# A nanobody against Protein S100

The target is Protein S100 from Neopterygii, possibly one domain of it: MSDMNQLETAMVLLMQTFDKYAAGQGNRDALTQAEAKTLLEKELPGLIKASKNPEKVEEMLKSLDLNGDKEIDFSEFMVLVNCVACNFREVLMN

Starting nanobody (both chains are numbered sequentially): QVQLQESGGGLVQAGDSLRLSCTTSGSGFSVEQDGWFRQAPGEEREFGASIFTFGGTKYADSVKGRFTISRDNAKNTVYLQMNSLKAEDTAVYYCAALVMPRGPIPTLSTYWGQGTQVTVSS

The two are predicted to dock like this:
Amino acid sequence: MSDMNQLETAMVLLMQTFDKYAAGQGNRDALTQAEAKTLLEKELPGLIKASKNPEKVEEMLKSLDLNGDKEIDFSEFMVLVNCVACNFREVLMN
Amino acid sequence: QVQLQESGGGLVQAGDSLRLSCTTSGSGFSVEQDGWFRQAPGEEREFGASIFTFGGTKYADSVKGRFTISRDNAKNTVYLQMNSLKAEDTAVYYCAALVMPRGPIPTLSTYWGQGTQVTVSS
């Protein structure tokens, strides 16, 4: 049925994950800070536990909103994805 | 030791153009996003423009169409081309960089430059 390869499937899954949490308020193109926190807690709980410092997670979320509009759009979400993916690679390679 | 250094500010007349530069220096990190912000006397710092290292851009409505942000990834330098300057553009302009240090714990931090004055006389 689907002709998508593994990488294309991963990209669509990232989009669908973002959309799942961005749907809660009137703006489907962005996550509120609360929605982004919920996304991390539900989808990446190992990251939250591994940090052992919830202040660093909050700082990361605040830093993603560089323009200060209290929302995280998909491009900013992809910065978070890059950060986590690089971390996964660092941890798994050691 | 991430350091940001702005340059290019100055005094110009309304209608003129100016190009700001900001270089992020140091090692052991990557820059994920850069931004230009401005602060007029007695006002809060306001967002102007941002650029992701993969190329996407954002602009505040007040500068859209007049300012252009760009980046030279090889030099870790972000530029703000400001055209059709108005007296209302007078402010201290700050660059900011969203930085990811290399390492086993995911972190993102925002670093700020010291600011460069832009004054537009009418």

All structures and effects here are computed, by comparing predicted interfaces, and none is measured.

## CDR3 along the target's helices

In round 1, does the binder's Pro106→Tyr/Ser109→Leu leave predicted binding intact? Yes, and it improves it, so this variant becomes the running best. Pro106 lay against target Leu47, Cys83 and Asn87. Tyrosine instead meets Cys86, Asn87 and Glu90, and a backbone hydrogen bond to Asn87 passes from binder position 104 to 106. Elsewhere, binder Leu98 gains target Leu64, while binder Met100 loses Cys86. Since Leu109 only grazes target Ser63, the broad aromatic ring is the likelier cause, though neither change is tested alone.

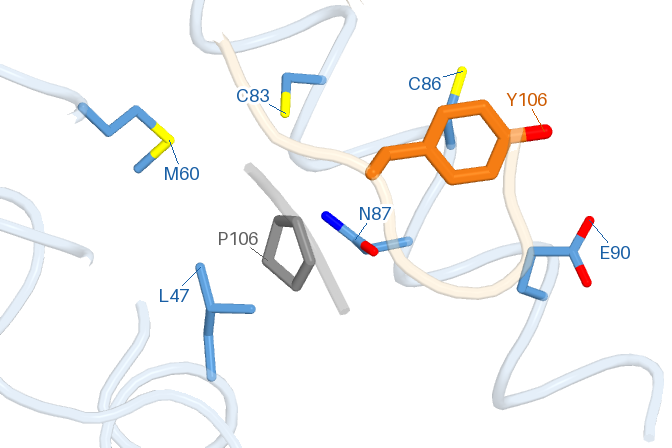
Pro106→Tyr near target Leu47, Cys83, Cys86, Asn87 and Glu90, with the old side chain gray, the new one orange and target residues blue. In every panel, a dashed line is a polar contact in that particular model; only those that persist from model to model count as bonds in the text.

Would the round 2 variant, Leu109→Thr/Thr110→Leu, bind less well than the running best? Yes, less well in the prediction. Leu110 rests on target Leu66, which threonine only brushed, while position 109 loses its faint touch on target Ser63. The added nonpolar contact looks useful, so the contacts hardly explain the decline.

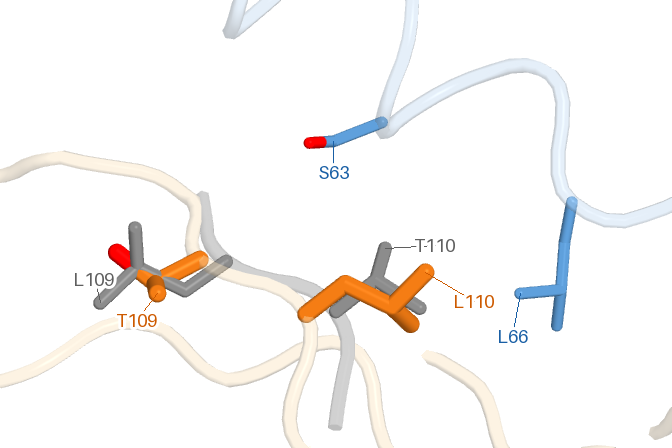
Thr110→Leu and Leu109→Thr beside target Ser63 and Leu66.

Does Met100→Ile/Leu109→Glu, in round 3, improve modelled recognition of the target? No, recognition worsens. Ile100 keeps target Cys83 and adds Asn82, while Glu109 makes no lasting contact. However, binder Leu98 loses target Leu64 and binder Leu108 loses target Val79, suggesting that the loop's hydrophobic side chains sit less snugly.

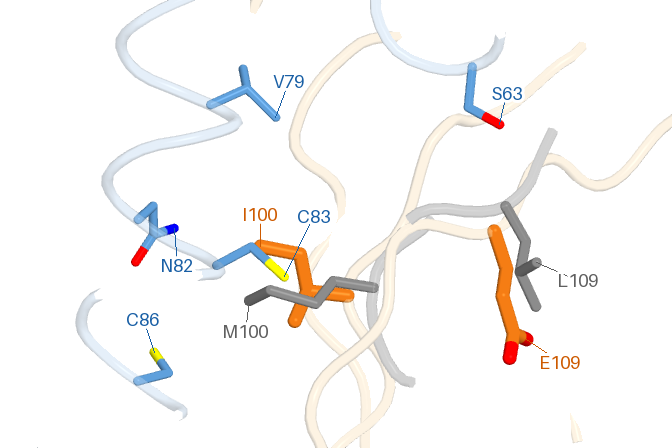
Met100→Ile and Leu109→Glu with target Ser63, Asn82, Cys83 and Cys86.

## CDR1 beside the target's Leu66

Is round 4's Gly35→Pro/Leu109→Tyr variant a weaker or stronger predicted partner? Much weaker, it appears. Pro35 presses on target Leu66, which glycine scarcely reached, and Tyr109 finds no steady partner. Binder Leu98 trades target Leu64 for Leu66. Proline restricts the backbone and cannot donate a backbone hydrogen bond, so it may distort the base of CDR1.

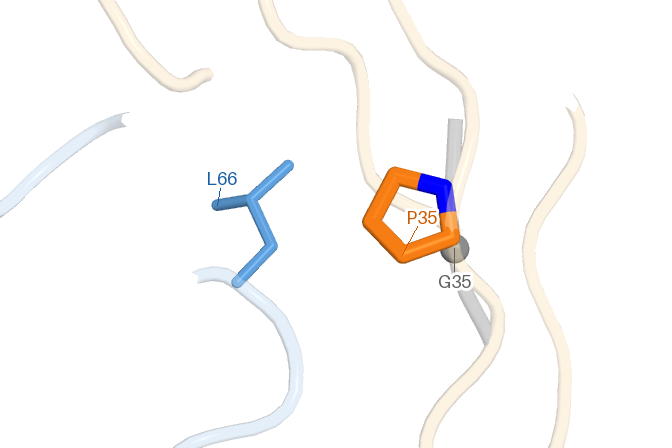
Gly35→Pro next to target Leu66.

## The CDR2 and CDR3 surfaces

In round 5, is binding predicted to survive Phe52→Tyr/Met100→Glu/Tyr106→Ser? No, it is badly impaired, and no reliable placement emerges. Phe52 covered target Ser75, Glu76 and Val79, Met100 met Cys83, and Tyr106 lay along the same helix. Putting a charge by Cys83 and removing the ring at 106 could each be costly, so the added hydroxyl at 52 cannot be singled out.

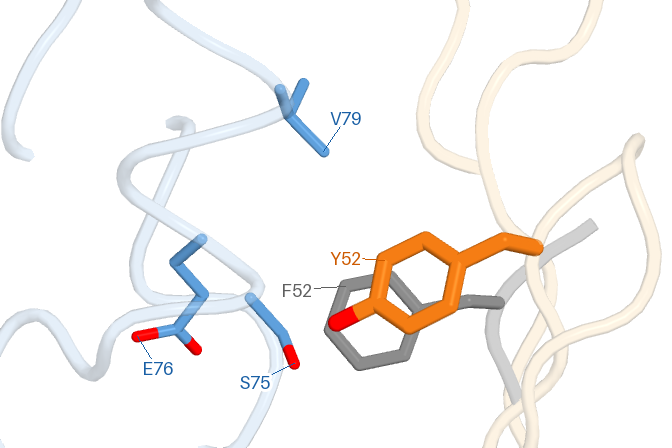
Phe52→Tyr with target Ser75, Glu76 and Val79.

Would round 6's Phe52→Met/Leu108→Ala variant be expected to bind less well than the running best? Yes, far less well, with its position on the target uncertain. Leu108 filled a hydrophobic patch formed by target Met60, Leu64, Val79 and Cys83. Alanine is probably too short to fill it, and methionine lacks the flat face that Phe52 presented.

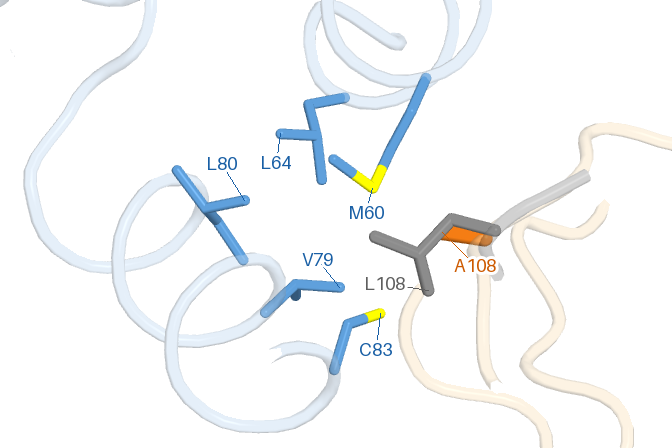
Leu108→Ala among target Met60, Leu64, Val79 and Cys83.

Does Phe52→Trp/Thr107→Arg/Leu109→Val confer better predicted recognition in round 7? No, recognition worsens sharply. Trp52 retains target Ser75 but loses Glu76 and Val79, so the larger ring seems to fit less closely. Position 107 goes from brushing target Met60 and Cys83 to brushing only Cys83, and Val109 has no steady contact.

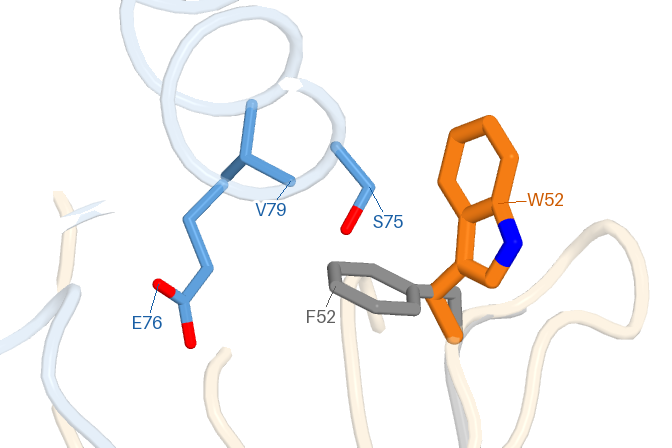
Phe52→Trp beside target Ser75, Glu76 and Val79.

In round 8, does Phe54→Met/Ile105→Leu/Tyr106→Asp make a weaker or stronger modelled partner? Far weaker, with no dependable binding geometry. Phe54 and Ile105 only skimmed target Ser75 and Asn87, respectively, making position 106 the main suspect. Aspartate removes the ring and could bring negative charge near target Glu90.

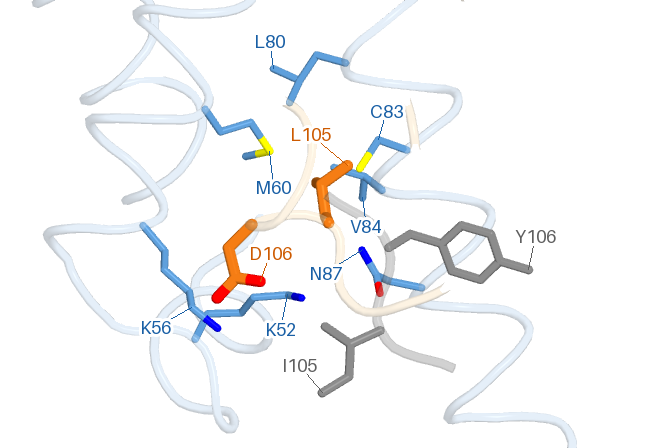
Tyr106→Asp and Ile105→Leu, laid onto the earlier design's pose, with target Met60, Leu80, Cys83, Val84 and Asn87.

Does round 9's Leu98→Asn/Tyr106→Asn/Thr110→Asp preserve computed binding? No, it impairs it severely, leaving the complex ill defined. Leu98 sat against target Ser63 and Leu64, and Thr110 lightly touched Ser63 and Leu66. Small polar groups at 98 and 106 probably bury too little surface, while aspartate may be unwelcome beside Leu66.

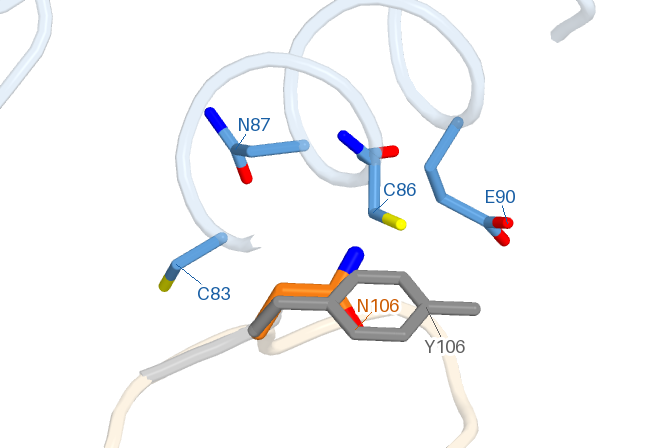
Tyr106→Asn near target Cys86, Asn87 and Glu90.

Would Phe52→Arg/Lys58→Arg/Ala96→Pro, in round 10, bind less well than the running best? Yes, the prediction is far poorer and settles on no convincing arrangement. Lys58 formed salt bridges with target Asp73 and Glu76, so more arginine might seem attractive here. Yet Arg52 gives up the ring against target Val79, and proline may disturb position 96, where alanine just reached target Leu66.

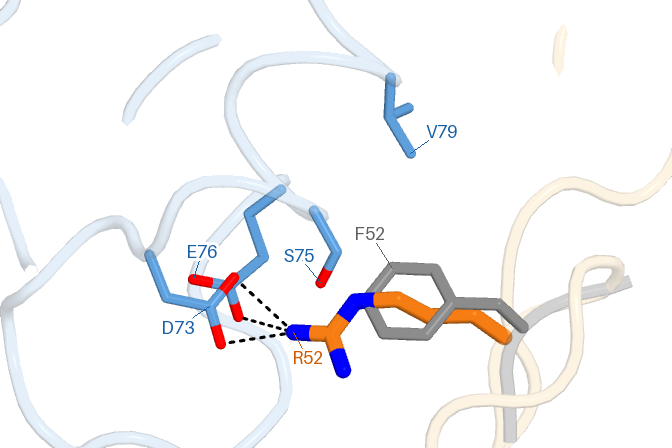
Phe52→Arg with target Asp73, Ser75, Glu76 and Val79.

Does round 11's Lys58→Arg/Leu108→Ile/Thr110→Leu improve predicted recognition? No, it deteriorates greatly, and the binder cannot be placed with confidence. Arginine keeps the charge that paired with target Asp73 and Glu76, and isoleucine keeps the size that filled the Met60 patch, but both alter shape. Shape may therefore matter, although Leu110 also featured in round 2's decline.

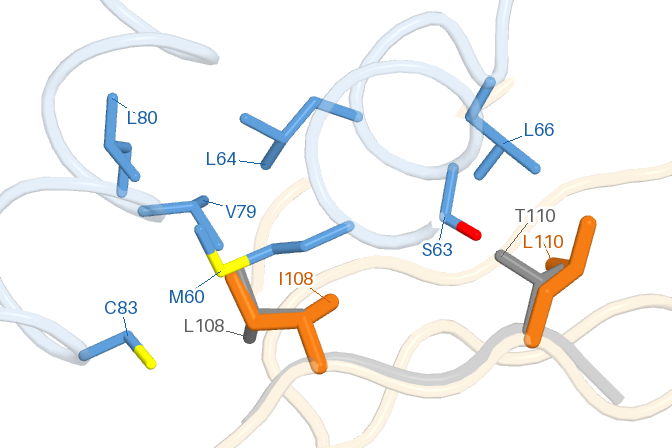
Leu108→Ile and Thr110→Leu with target Met60, Leu64, Leu66, Val79 and Cys83.

Is the Phe52→Tyr/Leu108→Trp variant of round 12 expected to be a weaker or stronger partner? Much weaker, again without a trustworthy pose. Tryptophan may overfill leucine's place between target Met60 and Val79, and tyrosine's hydroxyl may be awkward near target Glu76.

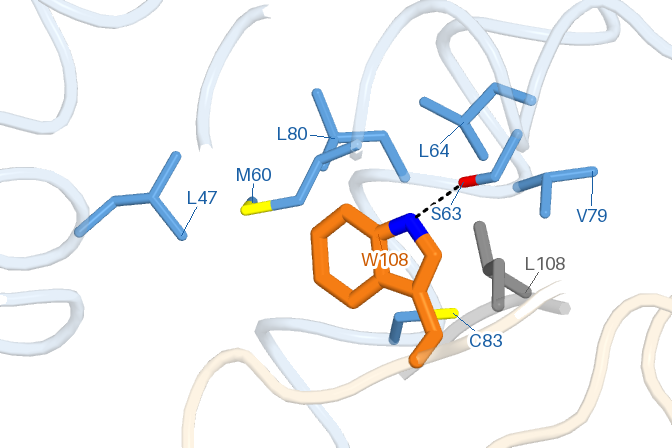
Leu108→Trp among target Met60, Leu64, Val79, Leu80 and Cys83.

## CDR1 and the neighbouring loops

In round 13, does Gly35→Val/Ile105→Leu/Leu108→Phe leave modelled binding intact? No, it impairs it. Phe108 keeps leucine's partners and adds target Ser63 and Leu80. Val35 now leans on target Leu66, and Leu105 still grazes target Asn87. The contacts do not explain the loss, though crowding at 35 or 108 is possible.

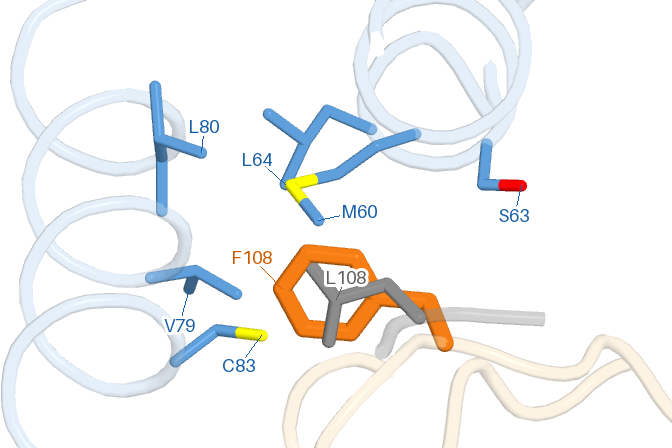
Leu108→Phe with target Met60, Ser63, Leu64, Val79, Leu80 and Cys83.

Would round 14's Glu32→Gln/Gln33→His/Gly56→Val variant bind less well than the running best? No, it is predicted to bind better and becomes the running best. Gln32 preserves the contact with target Val79 and the hydrogen bond to Asn82, and His33 stays on target Leu66. Val56 newly brushes target Ser75, against which binder Phe54 now sits more closely. Shedding a negative charge near an acidic surface may help, as may a steadier CDR2, but the effects are not separated.

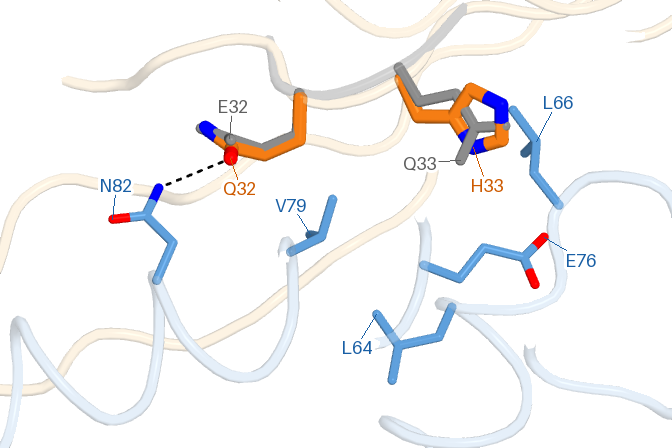
Glu32→Gln and Gln33→His beside target Leu66, Val79 and Asn82.

Does Val56→Leu/Leu98→His/Pro104→Asn, in round 15, improve computed recognition? No, it worsens greatly, and the binder's placement becomes doubtful. Val56 only skimmed target Ser75, and Pro104 only Asn87 and Glu90. Polar histidine probably suits target Leu64 less than Leu98 did, and losing proline may loosen CDR3.

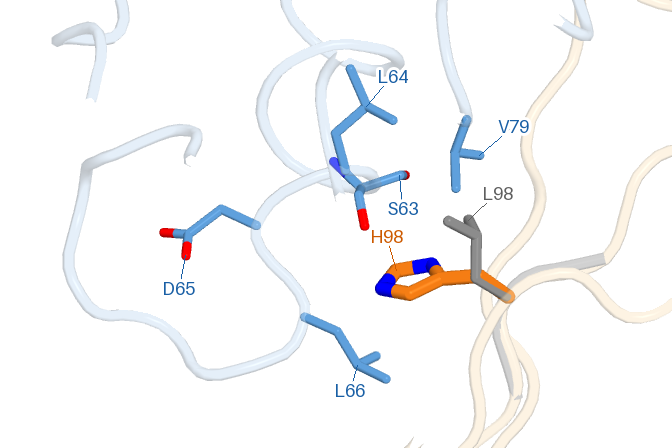
Leu98→His, laid onto the earlier design's pose, near target Ser63, Leu64 and Leu66.

Is round 16's Phe54→Met/Leu98→Thr/Thr110→Arg variant a weaker or stronger predicted partner? Weaker, it appears. Thr98 hydrogen-bonds to the backbone of target Ser63, and binder Leu108 gains a backbone hydrogen bond to that residue. Arg110 bonds to the backbone of target Lys62 and Asp65 and rests on Leu66. However, position 98 loses target Leu64 and position 54 loses Ser75. Because polar groups already bond to water, the new bonds may not repay the lost packing.

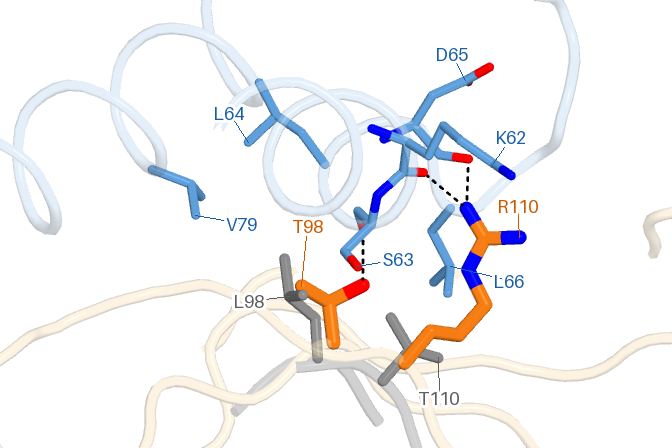
Thr110→Arg and Leu98→Thr with target Lys62, Ser63, Leu64, Asp65 and Leu66.

In round 17, does Asp34→Thr/Pro101→Leu/Leu109→Gly leave predicted binding intact? Yes, and it improves it, so these changes are kept. Position 34 still only grazes target Leu66, and neither 101 nor 109 holds a contact before or after. Binder Met100 regains target Cys86, hinting that CDR3 has resettled, but direct contacts explain little.

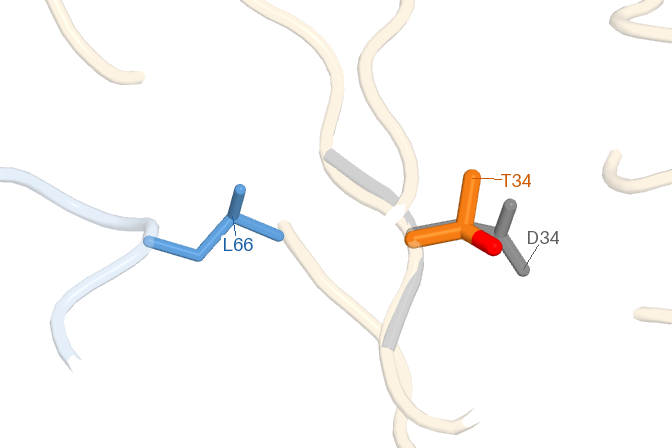
Asp34→Thr next to target Leu66.

## The interface as a whole

The best design overall carries the changes from rounds 1, 14 and 17: QVQLQESGGGLVQAGDSLRLSCTTSGSGFSVQHTGWFRQAPGEEREFGASIFTFGVTKYADSVKGRFTISRDNAKNTVYLQMNSLKAEDTAVYYCAALVMLRGPIYTLGTYWGQGTQVTVSS

It is predicted to bind far better than the starting nanobody, with moderate confidence in the modelled interface.

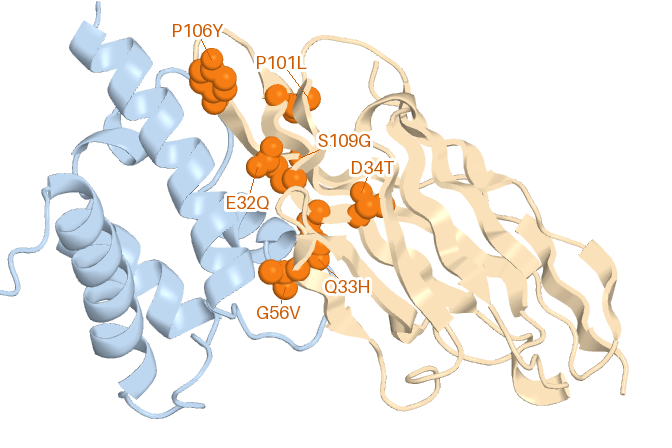
The final complex, with the target pale blue, the binder pale orange and side chains differing from the start as orange spheres.

Because changes always came in groups, preferences at single positions are inferences. In CDR3, the predictions favor leucine at 108 against target Met60, Leu64, Val79 and Cys83, and leucine at 98 against Ser63 and Leu64. They also favor methionine at 100 by target Cys83 and Cys86, and tyrosine at 106 along Cys86, Asn87 and Glu90. Position 109 appears to need no side chain.

In CDR2, they favor Phe52 over target Ser75, Glu76 and Val79, Phe54 on Ser75, and Lys58 paired with Asp73 and Glu76. Binder Gln32 supplies a neutral hydrogen bond to target Asn82, while binder His33, Phe37 and Phe47 cover the target's loop at Leu66 and Asn67.

The predictions discourage replacing the binder's Phe52 or Leu108, even with similar residues, putting polar groups at 98 or small polar ones at 106, and introducing proline at 35 or 96. They favor keeping well-fitted nonpolar packing over adding bulk or hydrogen bonds at its expense.